# Antibody variants against a Roseburia PTS sugar transporter

The target is a PTS sugar transporter from Roseburia, or one domain of it: MKQIEVLIDAPEKAKKLCHILSGHKGAFDLAKGRYIVDGKSIIGVCTMDLSNPLTLTIHEEDDTVLEEIREFVVKAR

The starting antibody Fv, whose residues are numbered sequentially along each chain and, unlike the target's, prefixed H: (heavy) or L: (light): VH: QITLKESGPTLVKPTQTLTLTCTVSGFKLKYYAVNWIRQPPGKALEWLGVIHSGGSKYYNAAFMSRLTITKDNSKNQVVLTMNNMDPVDTATYYCAREDIVSDISGLDYWGQGTLVTVSS VL: DIQMTQSPSSLSASVGDRVTITCKASQDISDDLAWYQQKPGKAPKLLIYDASNRYTGVPDRFSGSGYGTDFTFTISSLQPEDIATYFCQQDDSNPYTFGQGTKLEIK

Modelled complex:
């Protein structure tokens, strides 16, 4: 299990991230505070405040997904 | 072979705007973060800011009002702009790579540095 | 900002000696600490990340330890090529901050 921060502050970024995650077997959560949605659900993702970084939880570690999502990763702290 | 190289050296006068270009090779800016750091003579390194792979920017609050970092992924260039330069800004300026995704952290590749002198 | 306090500021040792440098953070930074070597006129090189992990290609004589606020960097057997300034850096929070450095000289 790995947690990273992502920023998907444009519709095309959110759509691309969801598409990438949907191509992988494992479960993915996008969270902000206590609000958590399925990272594969574009409808769920669009309910979030996308203007700020979200926490992506990758439940099954897969180096392939990490390389595909590099463009969205941030270190905001 | 991974390299970063800062433009310069540069002499600027007080109040002028500094522009530095970091040219990278051996990796893609689309996938890695690039930080700017400076070292005044005889003093500790100071972090200025970072531009992440997706274009998000984070600045040290002490410099935020006069600092801009931009990049052009296709040209392999990261550009630092700092307004209203003062003699206290005289330092060696570095750009450095950061992999914010992998388990390996830290600033793993640095440019050779470029001297910026601010004097009348 | 998180202040990084390094000691000693300078140090002179013989080849083969064990060298220890400490770094103290003004607040808990967990293991988010790196150690760098900088030789005169050269860019810094990353030696240790996350307090204790050697970066690729770094000789075994370099090691780090610590967690929270107190960190230690060790050269187990000093070599002539280890003449440099060594400094710590926290990457826990913005802004990243650096220790003032330790100048290491060979007797």
């Amino acid at each position: 299990m790995k947690q990273i921060e992502v920023l998907i502050d444009a519709p095309e970024k959110a759509k691309k991230l969801c598409h990438i995650l949907s191509g992988h077997k494992g479960a993915f959560d996008l969270a902000k505070g206590r609000y958590i949605v399925d990272g594969k659900s574009i409808i769920g993702v669009c309910t979030m405040d996308l203007s700020n970084p979200l926490t992506l939880t990758i439940h099954e570690e897969d180096d392939t997904v990490l390389e595909e999502i590099r463009e969205f990763v941030v270190k905001a702290r | 072979q991974i390299t970063l190289k800062e433009s310069g050296p540069t002499l600027v006068k007080p109040t002028q705007t500094l522009t530095l270009t970091c040219t990278v090779s051996g990796f893609k800016l689309k996938y890695y973060a690039v930080n700017w750091i400076r070292q005044p003579p005889g003093k500790a390194l100071e972090w200025l800011g970072v531009i992440h792979s997706g274009g998000s920017k984070y600045y040290n609050a002490a410099f935020m009002s006069r600092l801009t970092i931009t990049k052009d992924n296709s040209k392999n260039q990261v550009v630092l702009t700092m307004n209203n330069m003062d003699p206290v800004d005289t330092a060696t300026y570095y750009c450095a790579r950061e992999d914010i995704v992998s388990d390996i952290s830290g600033l793993d590749y640095w440019g050779q540095g470029t001297l910026v002198t601010v004097s009348s | 900002d998180i202040q990084m306090t390094q000691s000693p500021s300078s140090l002179s040792a013989s080849v083969g000696d064990r060298v220890t440098i400490t770094c103290k953070a003004s607040q808990d930074i967990s293991d988010d600490l790196a150690w760098y070597q900088q030789k005169p006129g050269k860019a810094p090189k990353l030696l240790i990340y996350d307090a204790s992990n050697r970066y690729t290609g770094v000789p075994d004589r370099f090691s780090g330890s610590g967690y929270g606020t107190d960190f230690t960097f060790t050269i187990s057997s000093l070599q002539p090529e280890d003449i440099a300034t060594y400094f710590c850096q926290q990457d826990d929070s913005n802004p990243y901050t650096f220790g003032q450095g330790t100048k290491l000289e060979i007797k």

All structures and binding changes here come from computational predictions of each variant's interface, not from measurements.

1. With H:K30I, is binding to the target tightened or loosened? Seemingly neither, according to the prediction. H:Lys30 only grazes the target's Glu71, and isoleucine only grazes Arg70, so there is little to gain or lose here in this pose. H:Tyr32 stops resting against Arg70 at no evident cost, and the starting design remains the baseline.

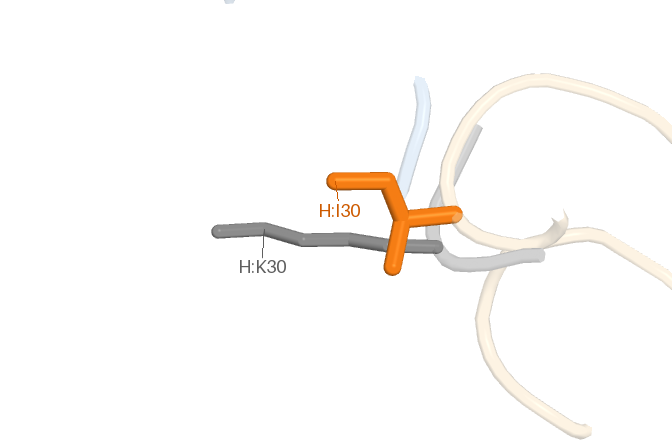
H:K30I, with the old side chain in gray and the new in orange; target residues, blue in other close-ups, are too distant to be drawn. The close-ups each come from a single predicted structure, whose polar contacts are dashed; the description keeps to bonds found in a majority of the models.

2. What happens to binding when the antibody carries H:I100L? It is predicted to improve. Leucine lies against Val73, Val74 and Lys75, just as isoleucine does. Elsewhere, L:Asp92 gains a salt bridge to Arg77 while H:Glu98 loses one to Lys75. These contacts do not clearly explain the gain, though moving the side chain's branch away from the backbone may improve the fit. H:I100L enters the baseline.

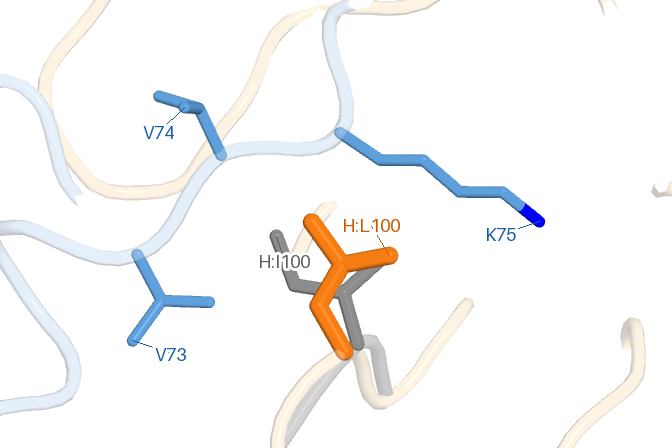
H:I100L beside the target's Val73, Val74 and Lys75.

3. Does the H:G54M variant bind more tightly than the baseline? No, predicted binding is far weaker. H:Gly54, in CDR-H2, shares a backbone-to-backbone hydrogen bond with Glu71, whereas the methionine variant cannot be placed reliably on the target. A long side chain may crowd this close approach, and glycine stays.

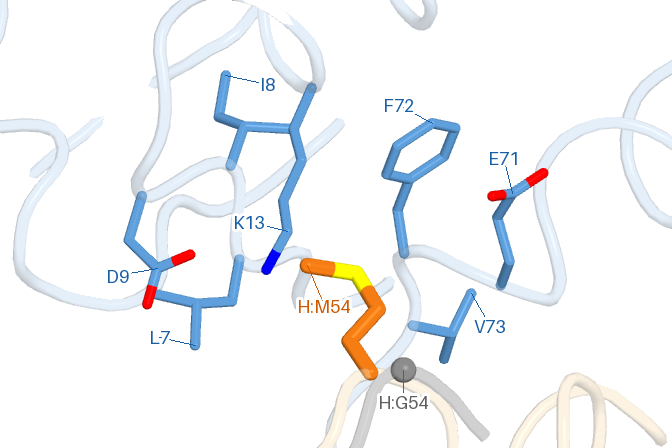
H:G54M among target residues including Leu7, Lys13, Glu71 and Phe72.

4. Would H:Y32N/H:H52F hurt the antibody's grip? Yes, it is expected to weaken binding severely. In the baseline, H:Tyr32 leans on Arg70, while H:His52 contacts Val74 and Lys75 and hydrogen-bonds to the Lys75 backbone. Phenylalanine cannot make that bond, and asparagine offers less surface than tyrosine. No dependable complex emerges, and either mutation could be responsible. Neither is kept.

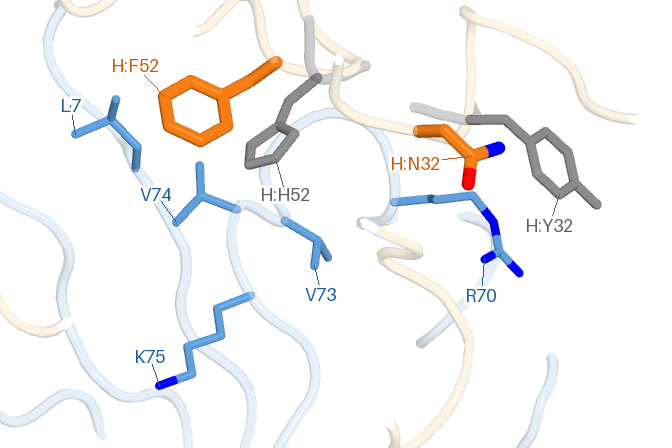
H:Y32N/H:H52F with the target's Leu7, Arg70, Val73, Val74 and Lys75.

5. For H:S53H, in which direction does binding move, if any? Steeply downward in the prediction. The hydroxyl of H:Ser53 hydrogen-bonds to the Arg70 backbone, and a ring probably cannot fit so close to the target's main chain. The histidine variant has no trustworthy binding mode to inspect and is set aside.

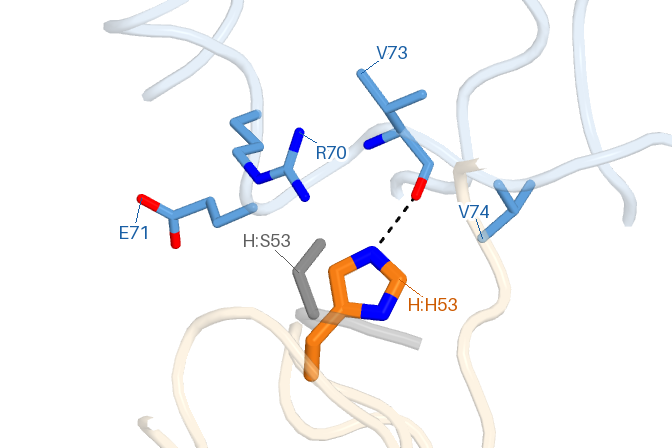
H:S53H near the target's Arg70, Glu71, Val73 and Val74.

6. Does H:Y31F tighten or loosen binding? Neither, as modelled. Phenylalanine preserves both the packing against Arg70 and the hydrogen bond to it, which comes from the antibody's backbone. The tyrosine hydroxyl therefore looks dispensable. The salt bridge from L:Asp92 to Arg77 disappears without apparent penalty, and the baseline keeps H:Tyr31.

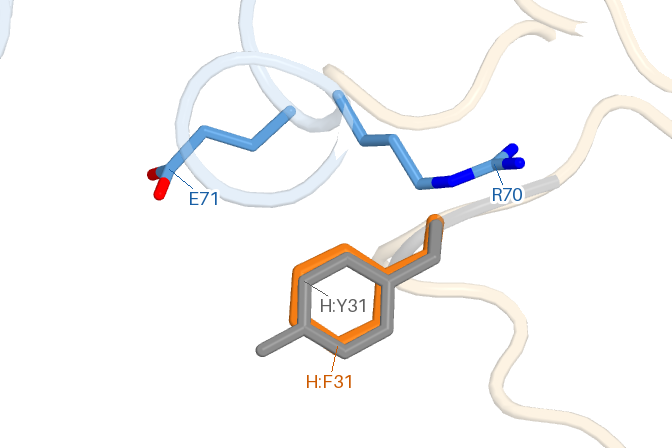
H:Y31F beside the target's Arg70 and Glu71.

7. What becomes of binding with H:V101E/L:D92T? It is predicted to deteriorate sharply. H:Val101 nestles among Ile4, Leu66, Arg70 and Val73, with its backbone hydrogen-bonded to Lys2, and L:Asp92 pairs with Arg77. The variant yields no credible pose. Burying glutamate in a largely nonpolar patch is plausibly costly, but threonine also removes a charge partner for Arg77, and the effects cannot be separated. Both are dropped.

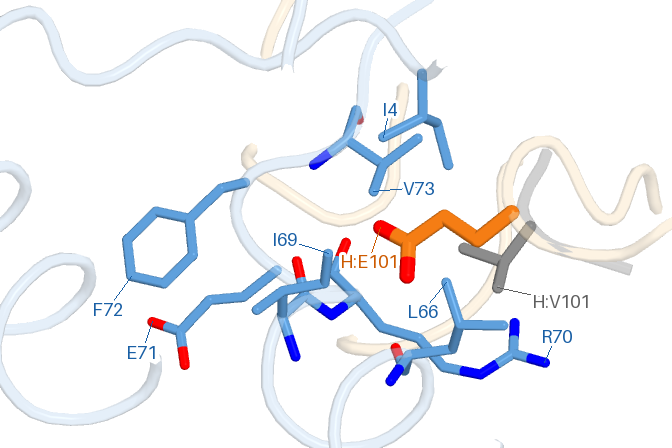
H:V101E laid onto the baseline's pose, with target residues including Ile4, Leu66, Arg70 and Val73.

8. Is H:L100K a tighter binder than the baseline? No, its computed binding is much weaker. Leucine covers Val73, Val74 and Lys75, while lysine leaves the antibody's placement uncertain. A positive charge probably sits poorly beside two valines and another lysine. H:Leu100 is retained.

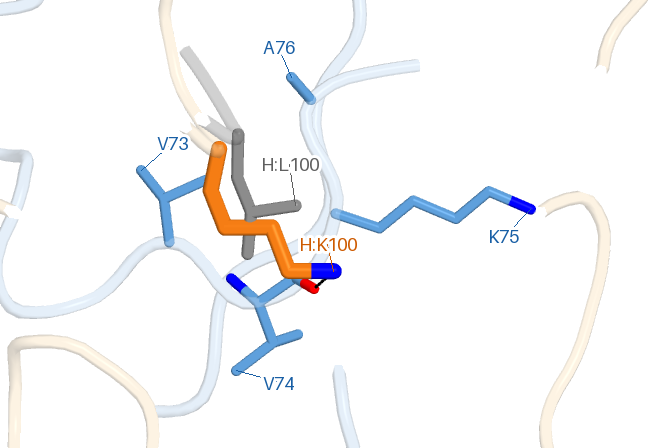
H:L100K alongside the target's Val73, Val74, Lys75 and Ala76.

9. Would H:G54P weaken the hold on the target? No, it is predicted to strengthen it. Proline gives up glycine's backbone hydrogen bond with Glu71 but settles against Leu7, Phe72 and Val74. H:Tyr31 gains contact with Glu71 and loses its hydrogen bond to Arg70, H:Val101 leaves Ile4, and L:Asp92 loses its bridge to Arg77. Covering a hydrophobic patch with a compact, rigid ring seems to outweigh the losses. H:G54P joins the baseline.

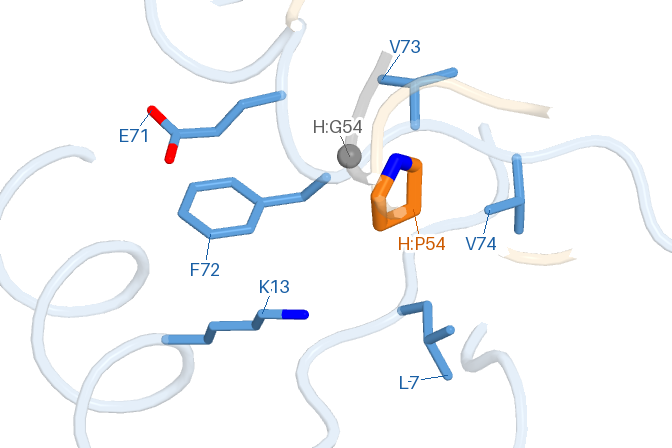
H:G54P with target residues including Leu7, Glu71, Phe72 and Val74.

10. Which way, if either, does H:K30R/H:L100V shift binding? Downward: modelled binding deteriorates. Like the lysine in the current pose, H:Arg30 touches Glu71 and lies near the like-charged Lys16. It adds a salt bridge to Glu71, and L:Asp91 gains one to Lys75, but the shorter H:Val100 no longer reaches Val74. The lost packing may matter more than the new charge pairs, although neither mutation is tested alone. The baseline stands.

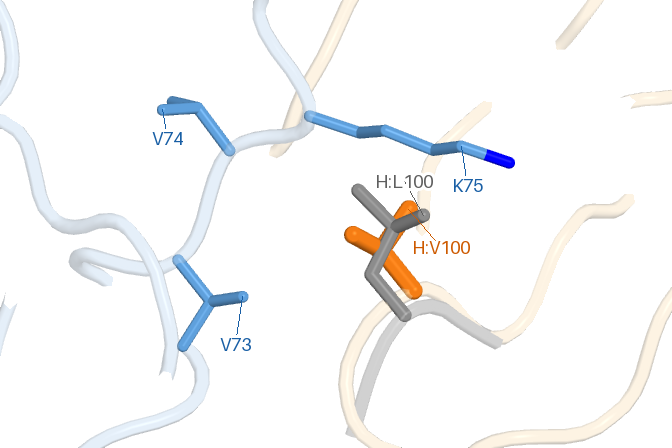
H:L100V beside the target's Val73, Val74 and Lys75.

11. With H:P54I, is binding tightened or loosened? Greatly loosened, by the look of the prediction. Proline fits against Leu7, Phe72 and Val74, but isoleucine gives no convincing complex. Hydrophobicity alone appears insufficient here, and proline's compactness or its constraint on the loop may be what counts. H:Pro54 stays.

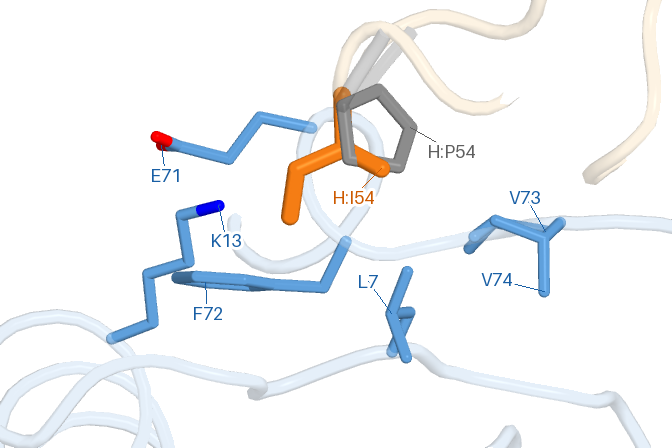
H:P54I among target residues including Leu7, Lys13, Phe72 and Val74.

12. What happens to binding when the antibody carries H:S53M? It is expected to deteriorate. Serine now rests against Glu71, and methionine extends that contact to Val73. Backbone hydrogen bonds appear from H:Tyr31 to Arg70 and from H:Pro54 to Lys13. However, H:Leu100 loses Val73, and Lys2 loses both its hydrogen bond with H:Val101 and its salt bridge with H:Asp103. The larger residue seems to displace CDR-H3, and it is not kept.

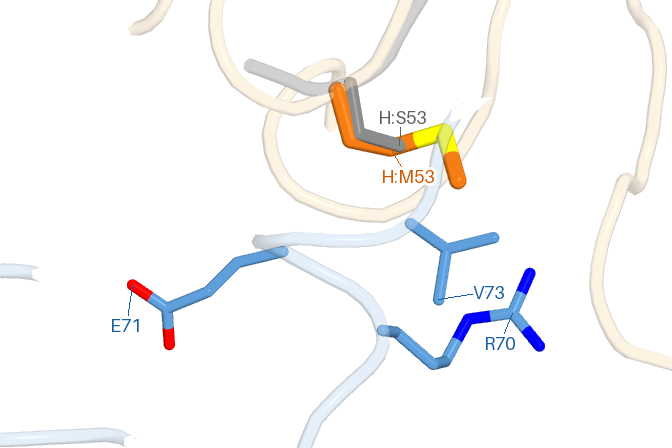
H:S53M near the target's Arg70, Glu71 and Val73.

13. Does H:S53A/H:S56L bind more tightly than the baseline? Yes, according to the prediction. Alanine maintains serine's contact with Glu71, while H:Leu56 presses against Leu7 and Val74, which H:Ser56 only skims. H:Val101 loses its backbone hydrogen bond to Lys2. Fuller coverage of the hydrophobic patch is a plausible explanation, though the gain belongs to the pair. Both mutations are carried forward.

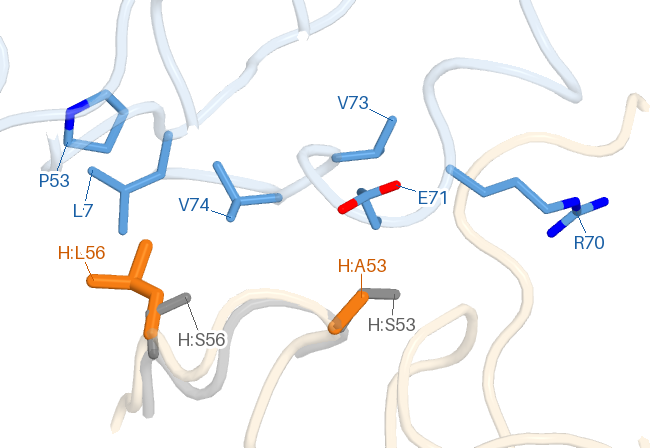
H:S53A/H:S56L with target residues including Leu7, Pro53, Glu71 and Val74.

14. Would H:A53T hurt the antibody's grip? Yes, predicted binding weakens greatly. Alanine sits against Glu71, whereas threonine ends up just brushing Leu7 and Val74. H:Pro54 loses Leu7 and Phe72, and H:Tyr32 loses Arg70. New contacts from H:Leu56 to the target's Pro53 and from H:Tyr58 to Arg77 do not compensate. A branched side chain in this tight spot apparently shifts the whole pose, and alanine remains.

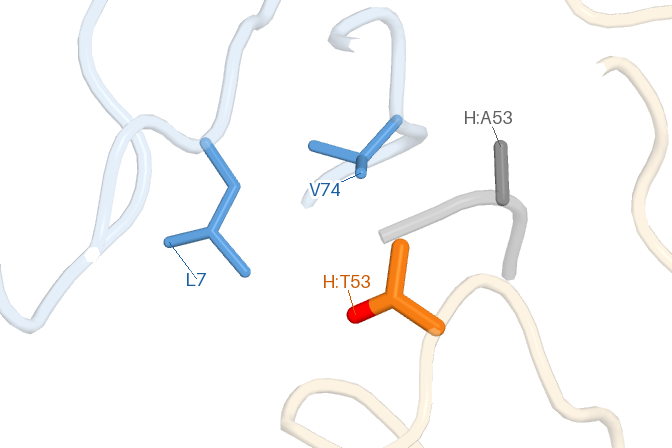
H:A53T, with the baseline laid onto the variant's pose, near the target's Leu7 and Val74.

15. For H:D99K, what is the direction of any change in binding? Sharply downward, as computed. H:Asp99 forms a salt bridge with Arg70, and lysine, which shares arginine's charge, hardly meets it. H:Leu56 also slips off Leu7. Although H:Tyr58 gains contact with Arg77 and L:Asp91 bridges to Lys75, the charge reversal probably dominates. The baseline keeps aspartate.

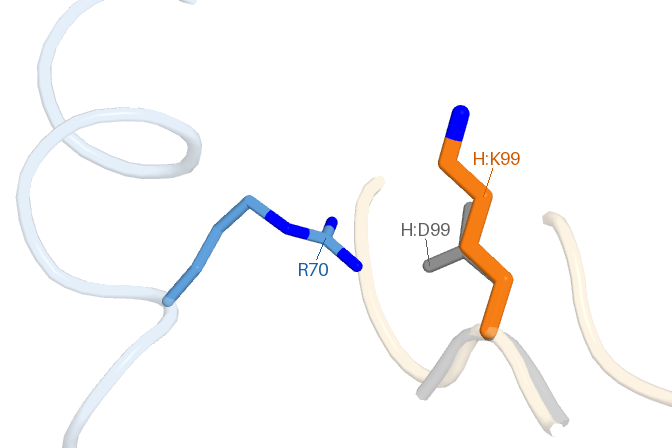
H:D99K and the target's Arg70.

16. Does H:P54V/L:D92G tighten or loosen binding? It loosens it in the prediction. Proline contacts Leu7, Glu71, Phe72 and Val74, but valine reaches only Leu7 and Lys13, and H:His52 comes away from Lys75. The light-chain position has only a glancing contact with Arg77 before and after. This points toward the loss of proline as the cause without isolating it, and neither mutation is adopted.

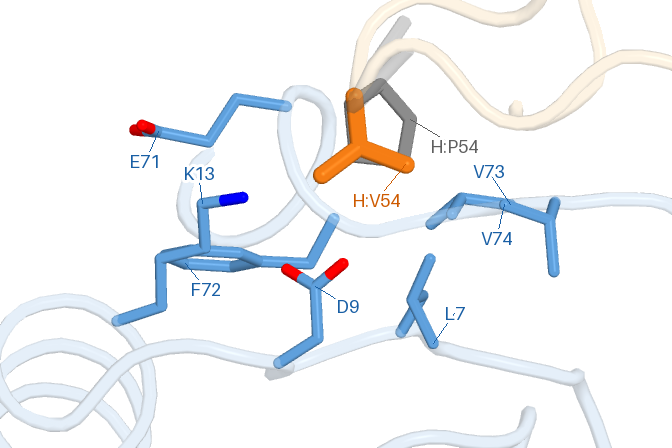
H:P54V among target residues including Leu7, Lys13, Glu71, Phe72 and Val74.

17. How does binding respond to L:N94D? It is predicted to stay about level. Aspartate keeps asparagine's packing against Arg77 and adds a salt bridge, while H:Tyr58 gains contact with Arg77 and a hydrogen bond to its backbone. The contacts do not explain the lack of benefit, though pairing with a terminal residue may earn little if that residue is mobile and solvated. The baseline is unchanged.

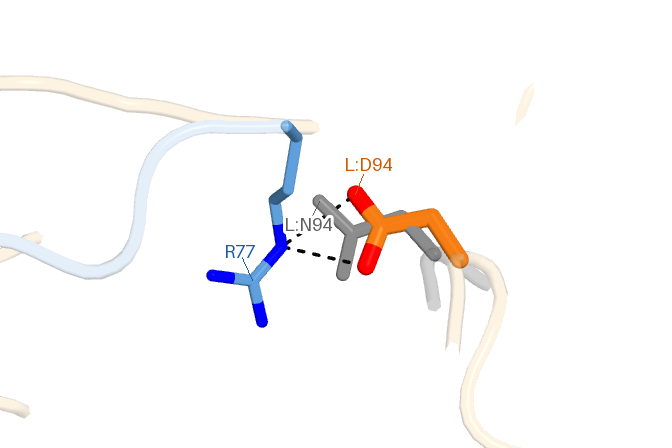
L:N94D beside the target's Arg77.

The best design overall is variant 13, which carries H:S53A/H:G54P/H:S56L/H:I100L and is predicted to bind far better than the start, with a confidently modelled interface: VH: QITLKESGPTLVKPTQTLTLTCTVSGFKLKYYAVNWIRQPPGKALEWLGVIHAPGLKYYNAAFMSRLTITKDNSKNQVVLTMNNMDPVDTATYYCAREDLVSDISGLDYWGQGTLVTVSS VL: DIQMTQSPSSLSASVGDRVTITCKASQDISDDLAWYQQKPGKAPKLLIYDASNRYTGVPDRFSGSGYGTDFTFTISSLQPEDIATYFCQQDDSNPYTFGQGTKLEIK

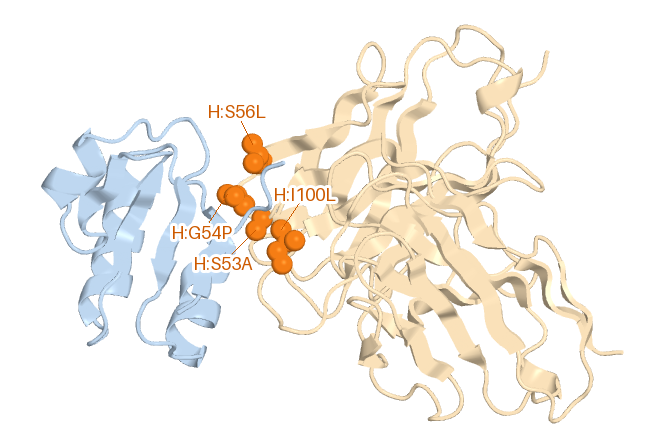
The whole final complex, with the target in pale blue, the antibody in pale orange and the side chains that differ from the start as orange spheres.

Against this target, the predictions favor closely fitted nonpolar side chains supported by a few charge pairs. In CDR-H2, compact H:Pro54 covers Leu7, Phe72 and Val74, with H:Leu56 extending the coverage and H:His52 lying against Val74 and Lys75. The residue at H:53, next to Glu71, is best kept as small as alanine or serine. In CDR-H3, leucine is the preferred residue at H:100, along Val74 and Lys75, and nonpolar H:Val101 meets Leu66, Arg70 and Val73.

Acidic H:Asp99 pairs with Arg70, which is also flanked by the rings of H:Tyr31 and H:Tyr32, and phenylalanine serves about as well at H:31. H:Asp103 pairs with Lys2, H:Tyr58 rests on Ala76, and the L:Asp91 backbone hydrogen-bonds to Lys75 and Arg77, though no variant tests these three positions.

The predictions argue against larger or branched residues at H:53, methionine, isoleucine and probably valine at H:54, and positive charge at H:99 or H:100. Paired mutations also cast doubt on shortening H:Leu100, putting a charge at H:101, and replacing H:Tyr32 or H:His52. Extra salt bridges to Glu71 or Arg77 bring no consistent predicted benefit, so the fit over the target's hydrophobic surface and the pairing with Arg70 come first.